Side-chain choices in a nanobody against a DUF1330 protein

The target was a DUF1330 domain-containing protein from Micrococcaceae.

Target sequence: MSAYVVVALEVNEEEQFAEYVEKVADSFGLYSVDVLASSSELEMIEGVAPSERIVILRFESPERARSWYSSPEYQRALPLRHAAADTKFMVTVKGLALA

Starting nanobody, numbered sequentially rather than by an antibody scheme: QVQLVESGGGLVQPGGSLRLSCVASGFTSGPSIRFFSGWFRQAPGKEREGLSRISLGDDGSTSYSDSVKGRFTISRDNAKNTVYLQMNSLKPEDTAVYYCARDVLDLRLFELKQYWGQGTQVTVSS

Predicted complex (target, then binder):
């Protein structure tokens, strides 16, 4: 069953955030990860957006997503995100059993 | 059109060797673009398993899962847009469909996209 990691964040230090993104790419390593969205070009249809940027990742399972987040590789990247961006939320959403 | 095409799979006896190739085409490079390539496999009824990964940038750094370390070697030929997996000392548990993947990182847009080949079957049996 797939899992989706959804991140809402405000980027404050763009060069440092680019460093984070590069290290996140390294942390995907041997995981199977689909980056479904990563954009600051949000079109508001209704309500108030939590942030300027939304990132959506798909993992093969909730267990793989948790393992990635806890991996030494990702954990080394994490401080860069905290320093370069204000994270409004980062959540895991269990996928539907569609395929 | 971006494309990854695996080749080199087949039937091999335990203890044998195979060399997989992954030819990439249609990928656009640039100063803010970073590439990584990796090999994954999936046996029927199992989750896809990451085996090895290589940076296509200057340092060429590699990583391996514990299940294949010492037996499998990833390498690259950037001039031919090709990545290889040398598989030695093959065991029946290595039987799977093997997939090439490429990560394309755009640092200007903060985007990462992963592309997959169609896979090549490797069967290890006596």
């Amino acid at each position: 069953m797939s899992a989706y990691v959804v991140v809402a964040l405000e980027v404050n230090e763009e060069e440092q955030f680019a460093e984070y993104v590069e290290k996140v790419a390294d942390s995907f390593g041997l995981y199977s990860v689909d980056v479904l969205a990563s954009s600051s070009e949000l079109e508001m249809i209704e309500g108030v957006a939590p942030s300027e940027r939304i990132v959506i990742l798909r993992f093969e399972s909730p267990e793989r997503a948790r393992s990635w987040y806890s991996s030494p590789e990702y954990q080394r990247a994490l401080p860069l995100r905290h320093a370069a961006a204000d994270t409004k939320f980062m959540v895991t959403v269990k996928g539907l059993a569609l395929a | 059109q971006v494309q990854l095409v695996e080749s080199g799979g087949g039937l091999v006896q335990p203890g044998g060797s195979l060399r997989l190739s992954c030819v990439a085409s249609g990928f656009t490079s640039g100063p803010s673009i970073r590439f990584f390539s990796g090999w994954f496999r999936q046996a029927p009824g199992k989750e896809r398993e990451g085996l090895s990964r290589i940076s296509l940038g200057d340092d060429g750094s590699t990583s391996y899962s514990d299940s294949v370390k010492g037996r499998f070697t990833i390498s690259r030929d950037n001039a031919k847009n090709t990545v290889y997996l040398q598989m030695n000392s093959l065991k029946p548990e290595d039987t799977a469909v093997y997939y090439c993947a490429r990560d394309v990182l755009d640092l200007r847009l903060f985007e990462l996209k992963q592309y997959w080949g169609q896979g090549t079957q490797v069967t290890v049996s006596s």

Every structure described here, and every gain, loss or tie, was computed rather than measured.

The first mutant changed the binder's Arg53 to Tyr, Leu112 to Val and Gln114 to Phe. On the target, the arginine had touched Gly29 and hydrogen-bonded to the backbone of Ala25 and Asp26, the leucine had rested on Ala25, Phe28 and Val35, and the glutamine had bonded to the Val33 backbone. The combination was expected to hurt greatly. No reliable placement emerged, perhaps because two side chains suited to bonding backbone were gone.

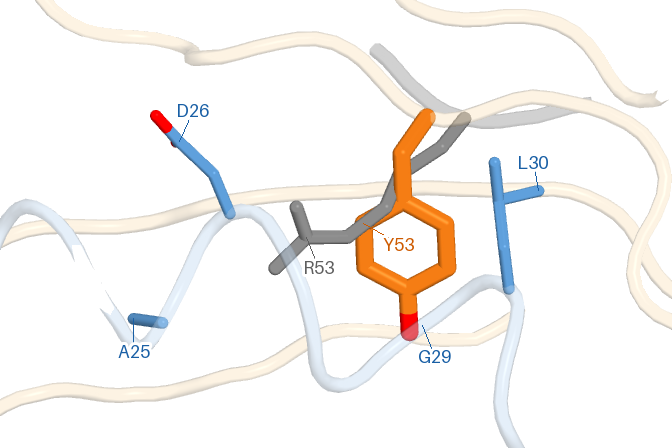
Binder Arg53 to Tyr, old side chain gray and new orange, with target Ala25, Asp26, Gly29 and Leu30 in blue. Dashes in these pictures mark polar contacts in a single prediction; the text goes by what most predictions agree on, which may be fewer bonds.

Leu112 to Ile altered only the CDR3 residue lying against target Ala25, Phe28 and Val35. It was expected to help, and became the baseline. Isoleucine kept Ala25 and Val35 and exchanged Phe28 for Val21. It branches closer to the backbone than leucine, a shape that probably fitted this hydrophobic patch better.

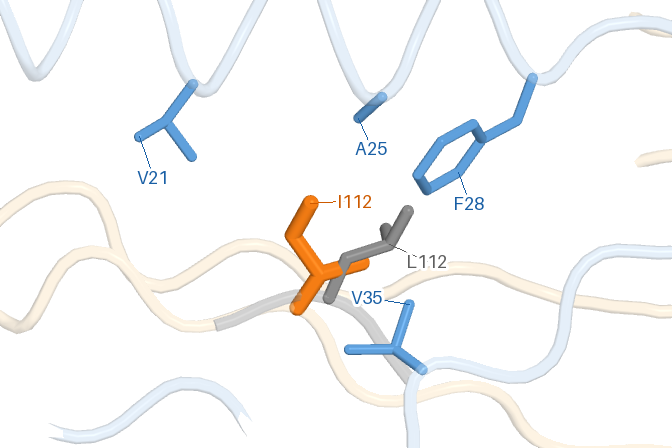
Binder Leu112 to Ile, with target Val21, Ala25, Phe28 and Val35.

Next, Arg34 to Asn in CDR1 was paired with Leu109 to Ile in CDR3. Arg34 had formed a salt bridge with target Glu22, and the Leu109 backbone had bonded to the target's own Arg53. This pair was expected to hurt badly. The complex could not be modelled with confidence, leaving the cause open.

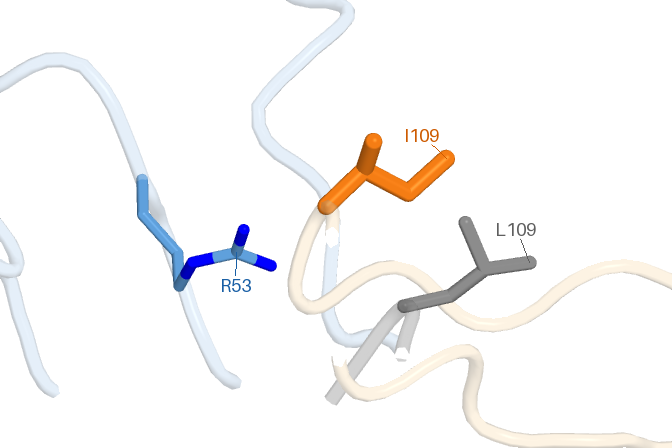
Binder Leu109 to Ile, with target Arg53.

Ser55 to Thr and Leu105 to Val changed a CDR2 residue with no stable contact and a CDR3 residue lying on target Glu22 and Ala25. Together they were expected to help greatly, and both entered the baseline. Thr55 only grazed target Asp26, and Val105 brushed Val21, Glu22 and Ala25. Such light contacts did not explain the gain.

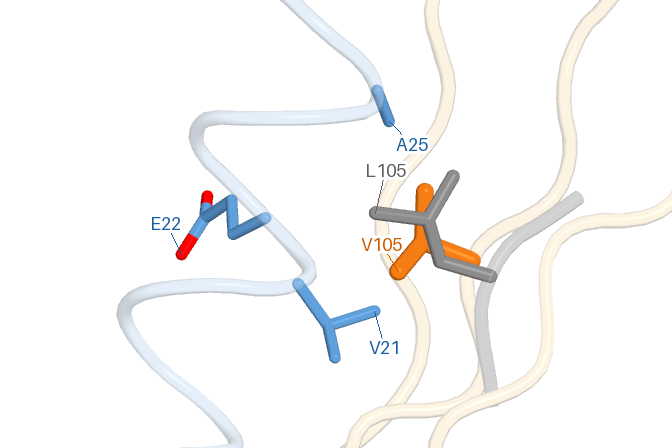
Binder Leu105 to Val, with target Val21, Glu22 and Ala25.

The following mutant combined Phe36 to Trp, Arg53 to Thr and Leu107 to Ile, one in each CDR. Phe36 had covered target Ala25 and Asp26, the arginine had reached Gly29 and the Ala25 backbone, and Leu107 had touched Ala18 and Glu22. These mutations were expected to hurt. Trp36 gained a hydrogen bond to target Asp26, but Thr53 lost the backbone bond and Ile107 lost Ala18, which may have outweighed it.

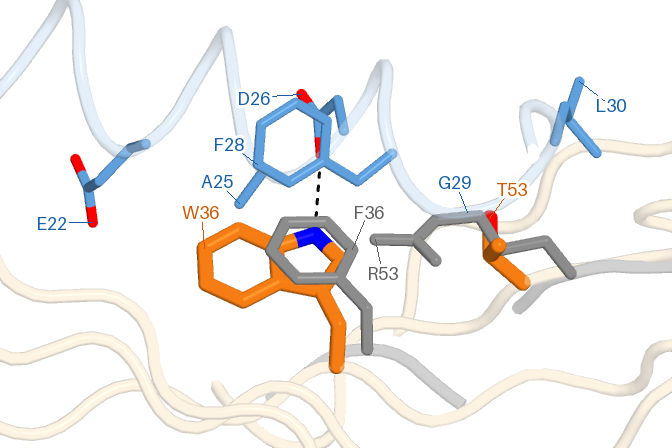
Binder Phe36 to Trp and Arg53 to Thr, with target Glu22, Ala25, Asp26 and Gly29.

Gly30 to Ser, Thr55 to Arg and Phe110 to Leu came together. The first two positions had made little or no contact, while Phe110 in CDR3 had spread over target Val11, Glu14, Phe17, Ala18, Val21 and Arg53. The set was expected to help and became the baseline. Ser30 stayed uninvolved, Arg55 formed a salt bridge with target Glu22, and Leu110 kept Glu14, Phe17 and Ala18 while its backbone bond moved from target Ser38 to Arg53. The new charge pair plausibly contributed, although no mutation was isolated.

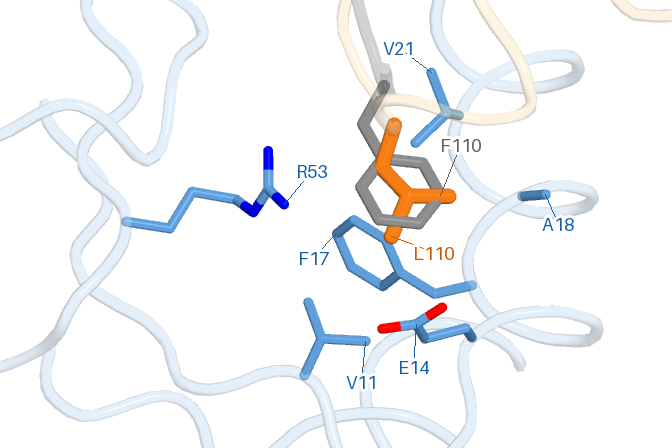
Binder Phe110 to Leu, with target Val11, Glu14, Phe17, Ala18, Val21 and Arg53.

Another mutant carried Arg34 to Lys, Val105 to Asp and Leu109 to Tyr. On the target, Arg34 had paired with Glu22, Val105 had touched Val21 and Glu22, and Leu109 had skimmed Arg53. The three were expected to hurt severely. Lys34 lost the salt bridge, Asp105 shifted to target Ala25, and Tyr109 remained peripheral. A carboxylate beside an already acidic helix was probably unfavorable.

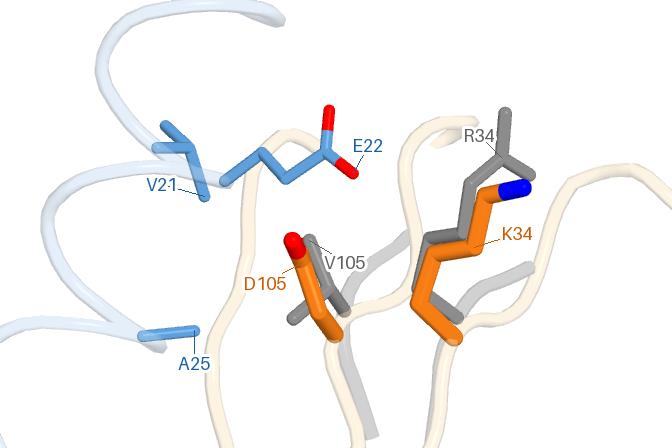
Binder Val105 to Asp and Arg34 to Lys, with target Val21, Glu22 and Ala25.

Leu107 to Tyr and Leu109 to Tyr enlarged residues that had rested on target Ala18 and brushed target Arg53, respectively. They were expected to hurt by a wide margin. Tyr107 hydrogen-bonded to target Glu22, but binder Arg34 lost its bridge to that residue, and Tyr109 added no contact. The rings may have disturbed the loop's fit.

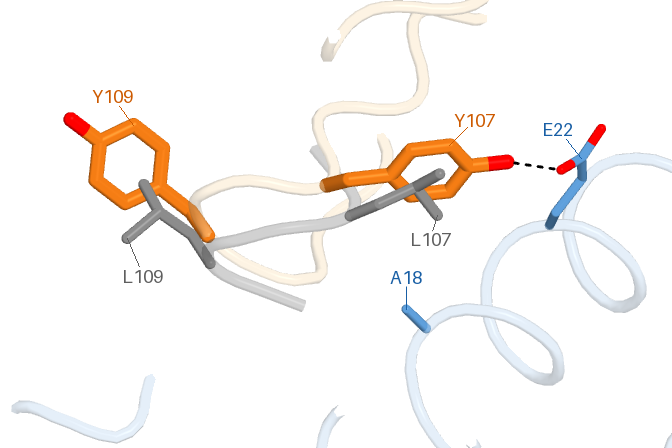
Binder Leu107 to Tyr and Leu109 to Tyr, with target Ala18 and Glu22.

Arg34 to Lys then appeared with Phe36 to Ser and Ile112 to Phe. Arg34 had bridged to target Glu22, Phe36 had covered Ala25 and Asp26, and Ile112 had sat among Val21, Val24, Ala25 and Phe28. This mutant was expected to hurt. Lys34 hardly reached the target, Ser36 made no lasting contact, and Phe112 exchanged target Val21 and Val24 for Val35. Reduced packing on the helix was a likely cause.

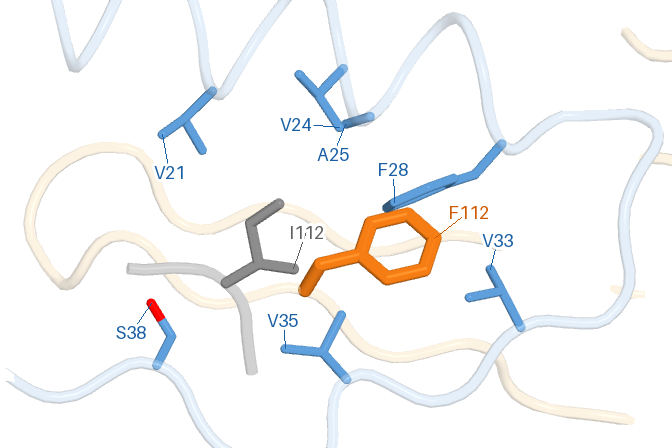
Binder Ile112 to Phe, with target Val21, Val24, Ala25, Phe28 and Val35.

Ile112 to Met, alone, changed the side chain facing target Val21, Val24, Ala25 and Phe28. It was expected to hurt greatly. Methionine kept those neighbors and added Val35, but the backbone bond from position 112 to target Ser38 disappeared, as did binder Gln114's bond to Val35. The longer, more flexible chain may have unsettled the adjoining loop.

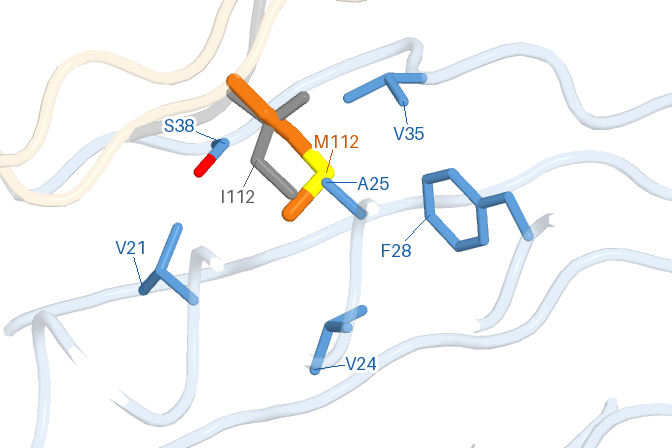
Binder Ile112 to Met, with target Val21, Val24, Ala25, Phe28, Val35 and Ser38.

Glu111 to Ser, Ile112 to Ser and Gln114 to Ile all lay in CDR3. Glu111 had touched target Ser38 and hydrogen-bonded to Ser39, Ile112 had filled the hydrophobic patch, and Gln114 had bonded to the backbone of target Val33 and Val35. Replacing all three was expected to hurt heavily. Both serines made only glancing contact, and Ile114 leaned on target Asp34 without those bonds, so lost packing and lost bonding probably both mattered.

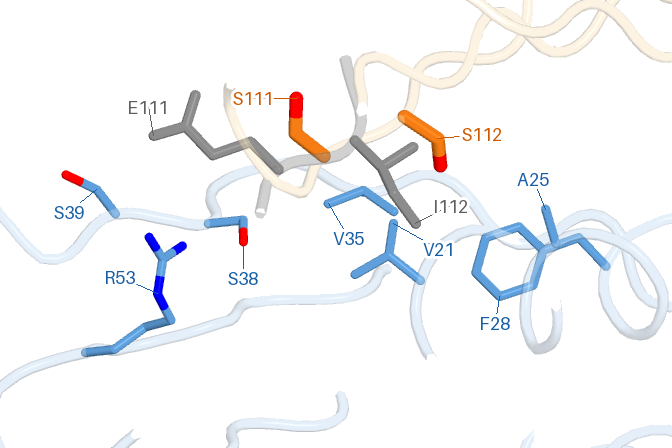
Binder Ile112 to Ser and Glu111 to Ser, with target Val21, Phe28, Val35, Ser38 and Ser39.

Leu110 to Arg put a charge where leucine had lain on target Glu14, Phe17 and Ala18. It was expected neither to help nor to hurt appreciably, and the baseline kept leucine. Arginine preserved the packing and formed a salt bridge with Glu14, but also approached target Arg53. Attraction and repulsion may have cancelled.

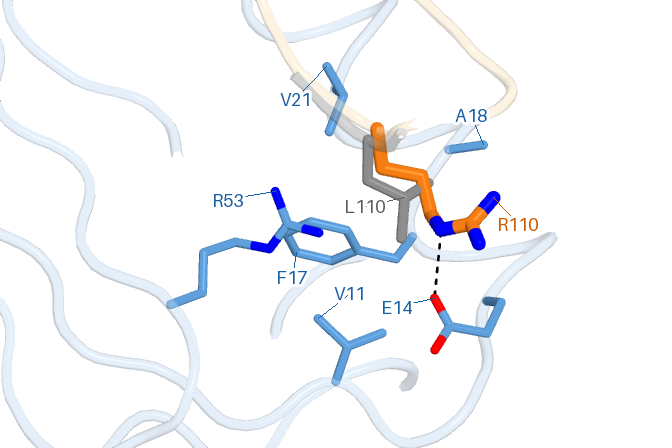
Binder Leu110 to Arg, with target Glu14, Phe17, Ala18 and Arg53.

Leu109 to Phe changed a residue that had only brushed target Arg53. The substitution was expected to hurt. Phenylalanine was equally peripheral, but binder Glu111 and Ile112 lost their contacts with target Ser38, suggesting an indirect effect on loop shape.

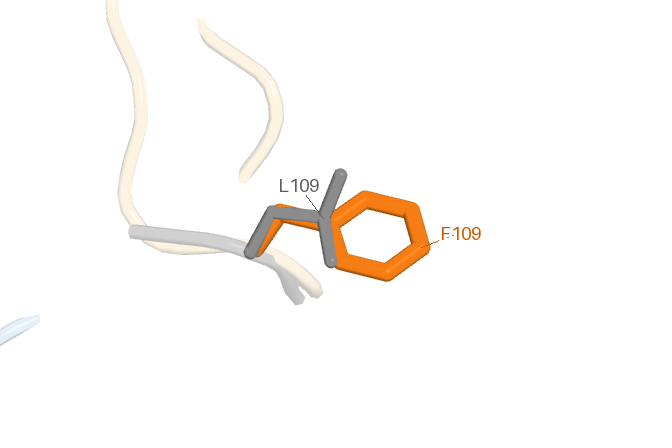
Binder Leu109 to Phe, with no target residue near enough to be drawn.

Phe36 to Tyr and Arg53 to Lys were chemically conservative. The ring had covered target Ala25 and Asp26, while the arginine had bonded to their backbone and touched Gly29. Jointly the mutations were expected to hurt. Tyr36 added a hydrogen bond to target Asp26, but Lys53 bonded only to the Gly29 backbone. A single amine probably could not replace arginine's broad guanidinium group, though tyrosine may have shared the blame.

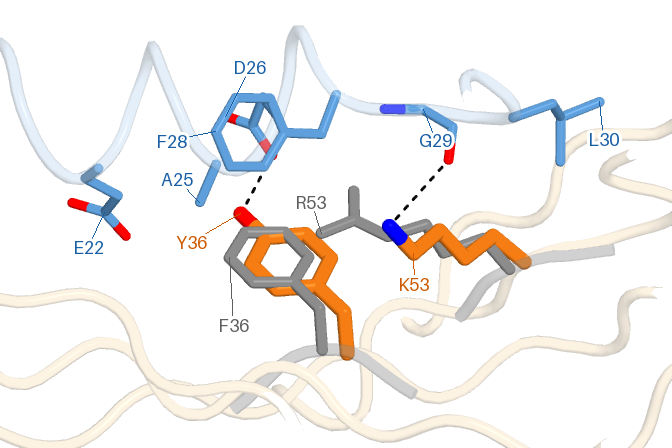
Binder Arg53 to Lys and Phe36 to Tyr, with target Glu22, Ala25, Asp26 and Gly29.

Arg34 to Lys was then tested alone, at the salt bridge with target Glu22. It was expected to make little difference, and arginine stayed. Lysine scarcely reached Glu22, so this bridge seemed dispensable, perhaps because binder Arg55 also paired there. The earlier losses involving Lys34 therefore probably came from the accompanying mutations.

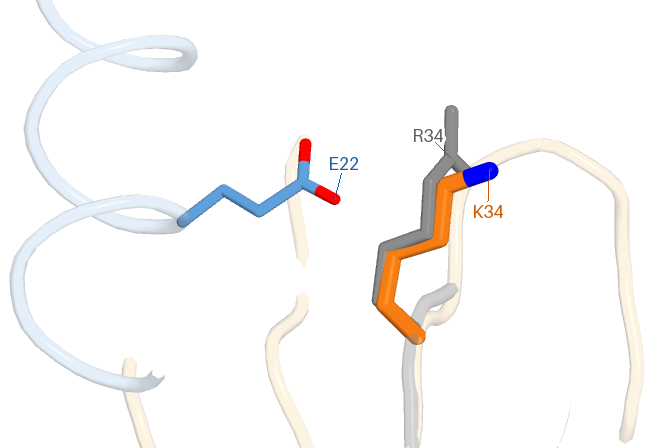
Binder Arg34 to Lys, with target Glu22.

Arg53 to Leu, Leu110 to Ile and Gln114 to Ser followed. The arginine had bonded to the target backbone at Ala25 and Asp26, the glutamine at Val33 and Val35, and the leucine had touched Glu14, Phe17 and Ala18. This set was expected to hurt greatly. Ile110 added target Val21, but Leu53 merely touched Gly29, Ser114 kept only the Val35 bond, and binder Arg55 lost its salt bridge. The polar losses were the likeliest explanation.

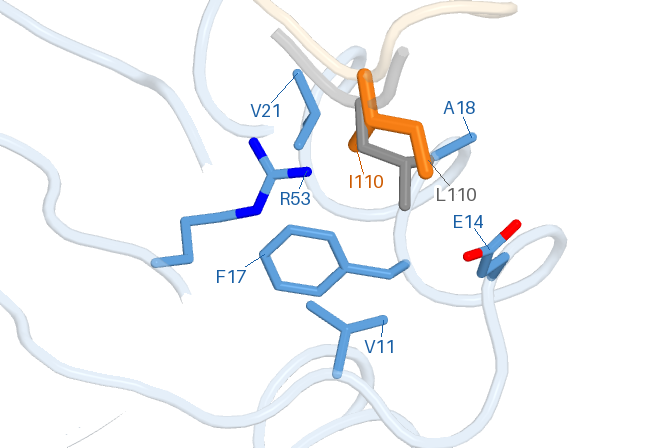
Binder Leu110 to Ile, with target Glu14, Phe17, Ala18, Val21 and Arg53.

Glu111 to Phe replaced the residue that had lain along target Ser38 and Ser39, hydrogen-bonding to the latter. On its own it was expected to hurt severely. The ring only grazed target Val21 and Ser38, and the bond vanished. This polar edge apparently suited a hydrogen-bond acceptor better than a bulky hydrophobic group.

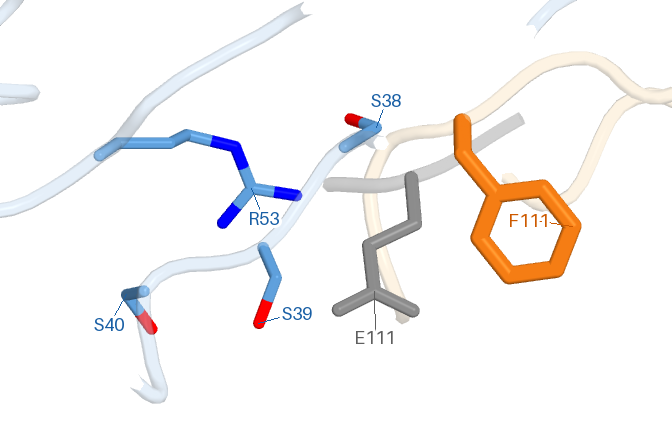
Binder Glu111 to Phe, with target Ser38, Ser39, Ser40 and Arg53.

Arg53 to Asn was combined with Asp103 to Phe and Leu110 to Ile. The arginine had held the backbone of target Ala25 and Asp26, Asp103 in CDR3 had skimmed Phe28, and Leu110 had covered Glu14, Phe17 and Ala18. The mutant was expected to hurt badly. Phe103 settled on target Phe28 and Gly29, and Ile110 exchanged Glu14 for Val21, but Asn53 made neither backbone bond. Added packing apparently could not offset the losses.

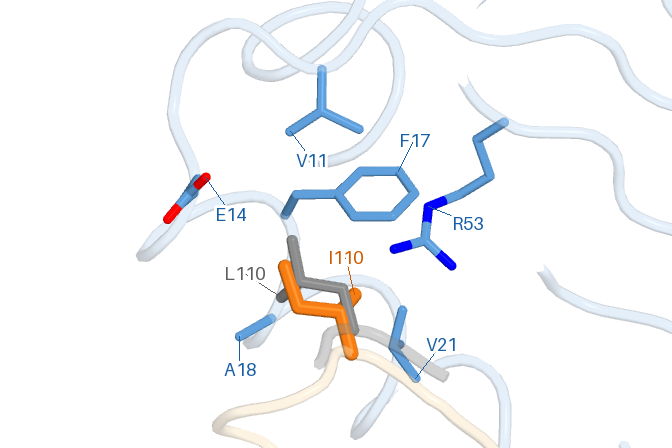
Binder Leu110 to Ile, with target Val11, Glu14, Phe17, Ala18, Val21 and Arg53.

The best design carried Gly30 to Ser, Ser55 to Arg, Leu105 to Val, Phe110 to Leu and Leu112 to Ile. Relative to the start, these were together expected to help greatly, and the interface was modelled with confidence.

Final sequence: QVQLVESGGGLVQPGGSLRLSCVASGFTSSPSIRFFSGWFRQAPGKEREGLSRIRLGDDGSTSYSDSVKGRFTISRDNAKNTVYLQMNSLKPEDTAVYYCARDVVDLRLLEIKQYWGQGTQVTVSS

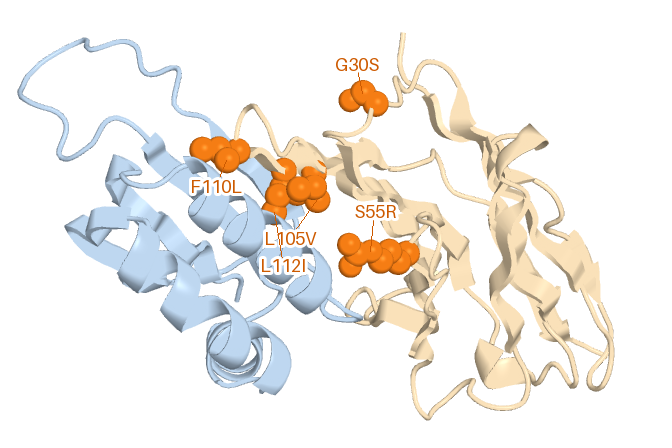
The final complex, target pale blue and binder pale orange, with side chains that differ from the start as orange spheres.

Overall, the predictions favored compact hydrophobic CDR3 side chains against the target's helical face. The clearest case was binder Ile112 on target Val21, Val24, Ala25 and Phe28, where it beat both leucine and methionine. Binder Val105, Leu107 and Leu110, with Phe36 from CDR1, completed the packing, although their support came from combined mutations and position 110 also accepted arginine.

Around that core, the predictions favored long polar side chains: binder Glu111 at target Ser39, binder Arg53 on the backbone of Ala25 and Asp26, and binder Gln114 on the backbone of Val33 and Val35. Only Glu111 was tested alone, but every mutant replacing one of these ranked lower. Positive charge faced target Glu22 through binder Arg55 and Arg34, the latter tolerating lysine.

The predictions argued against aromatic rings at binder positions 109 and 111 and, less directly, against tyrosine at 107, aspartate at 105 and serine at 36 or 112. They generally favored preserving the existing hydrogen bonds over adding contacts at their expense.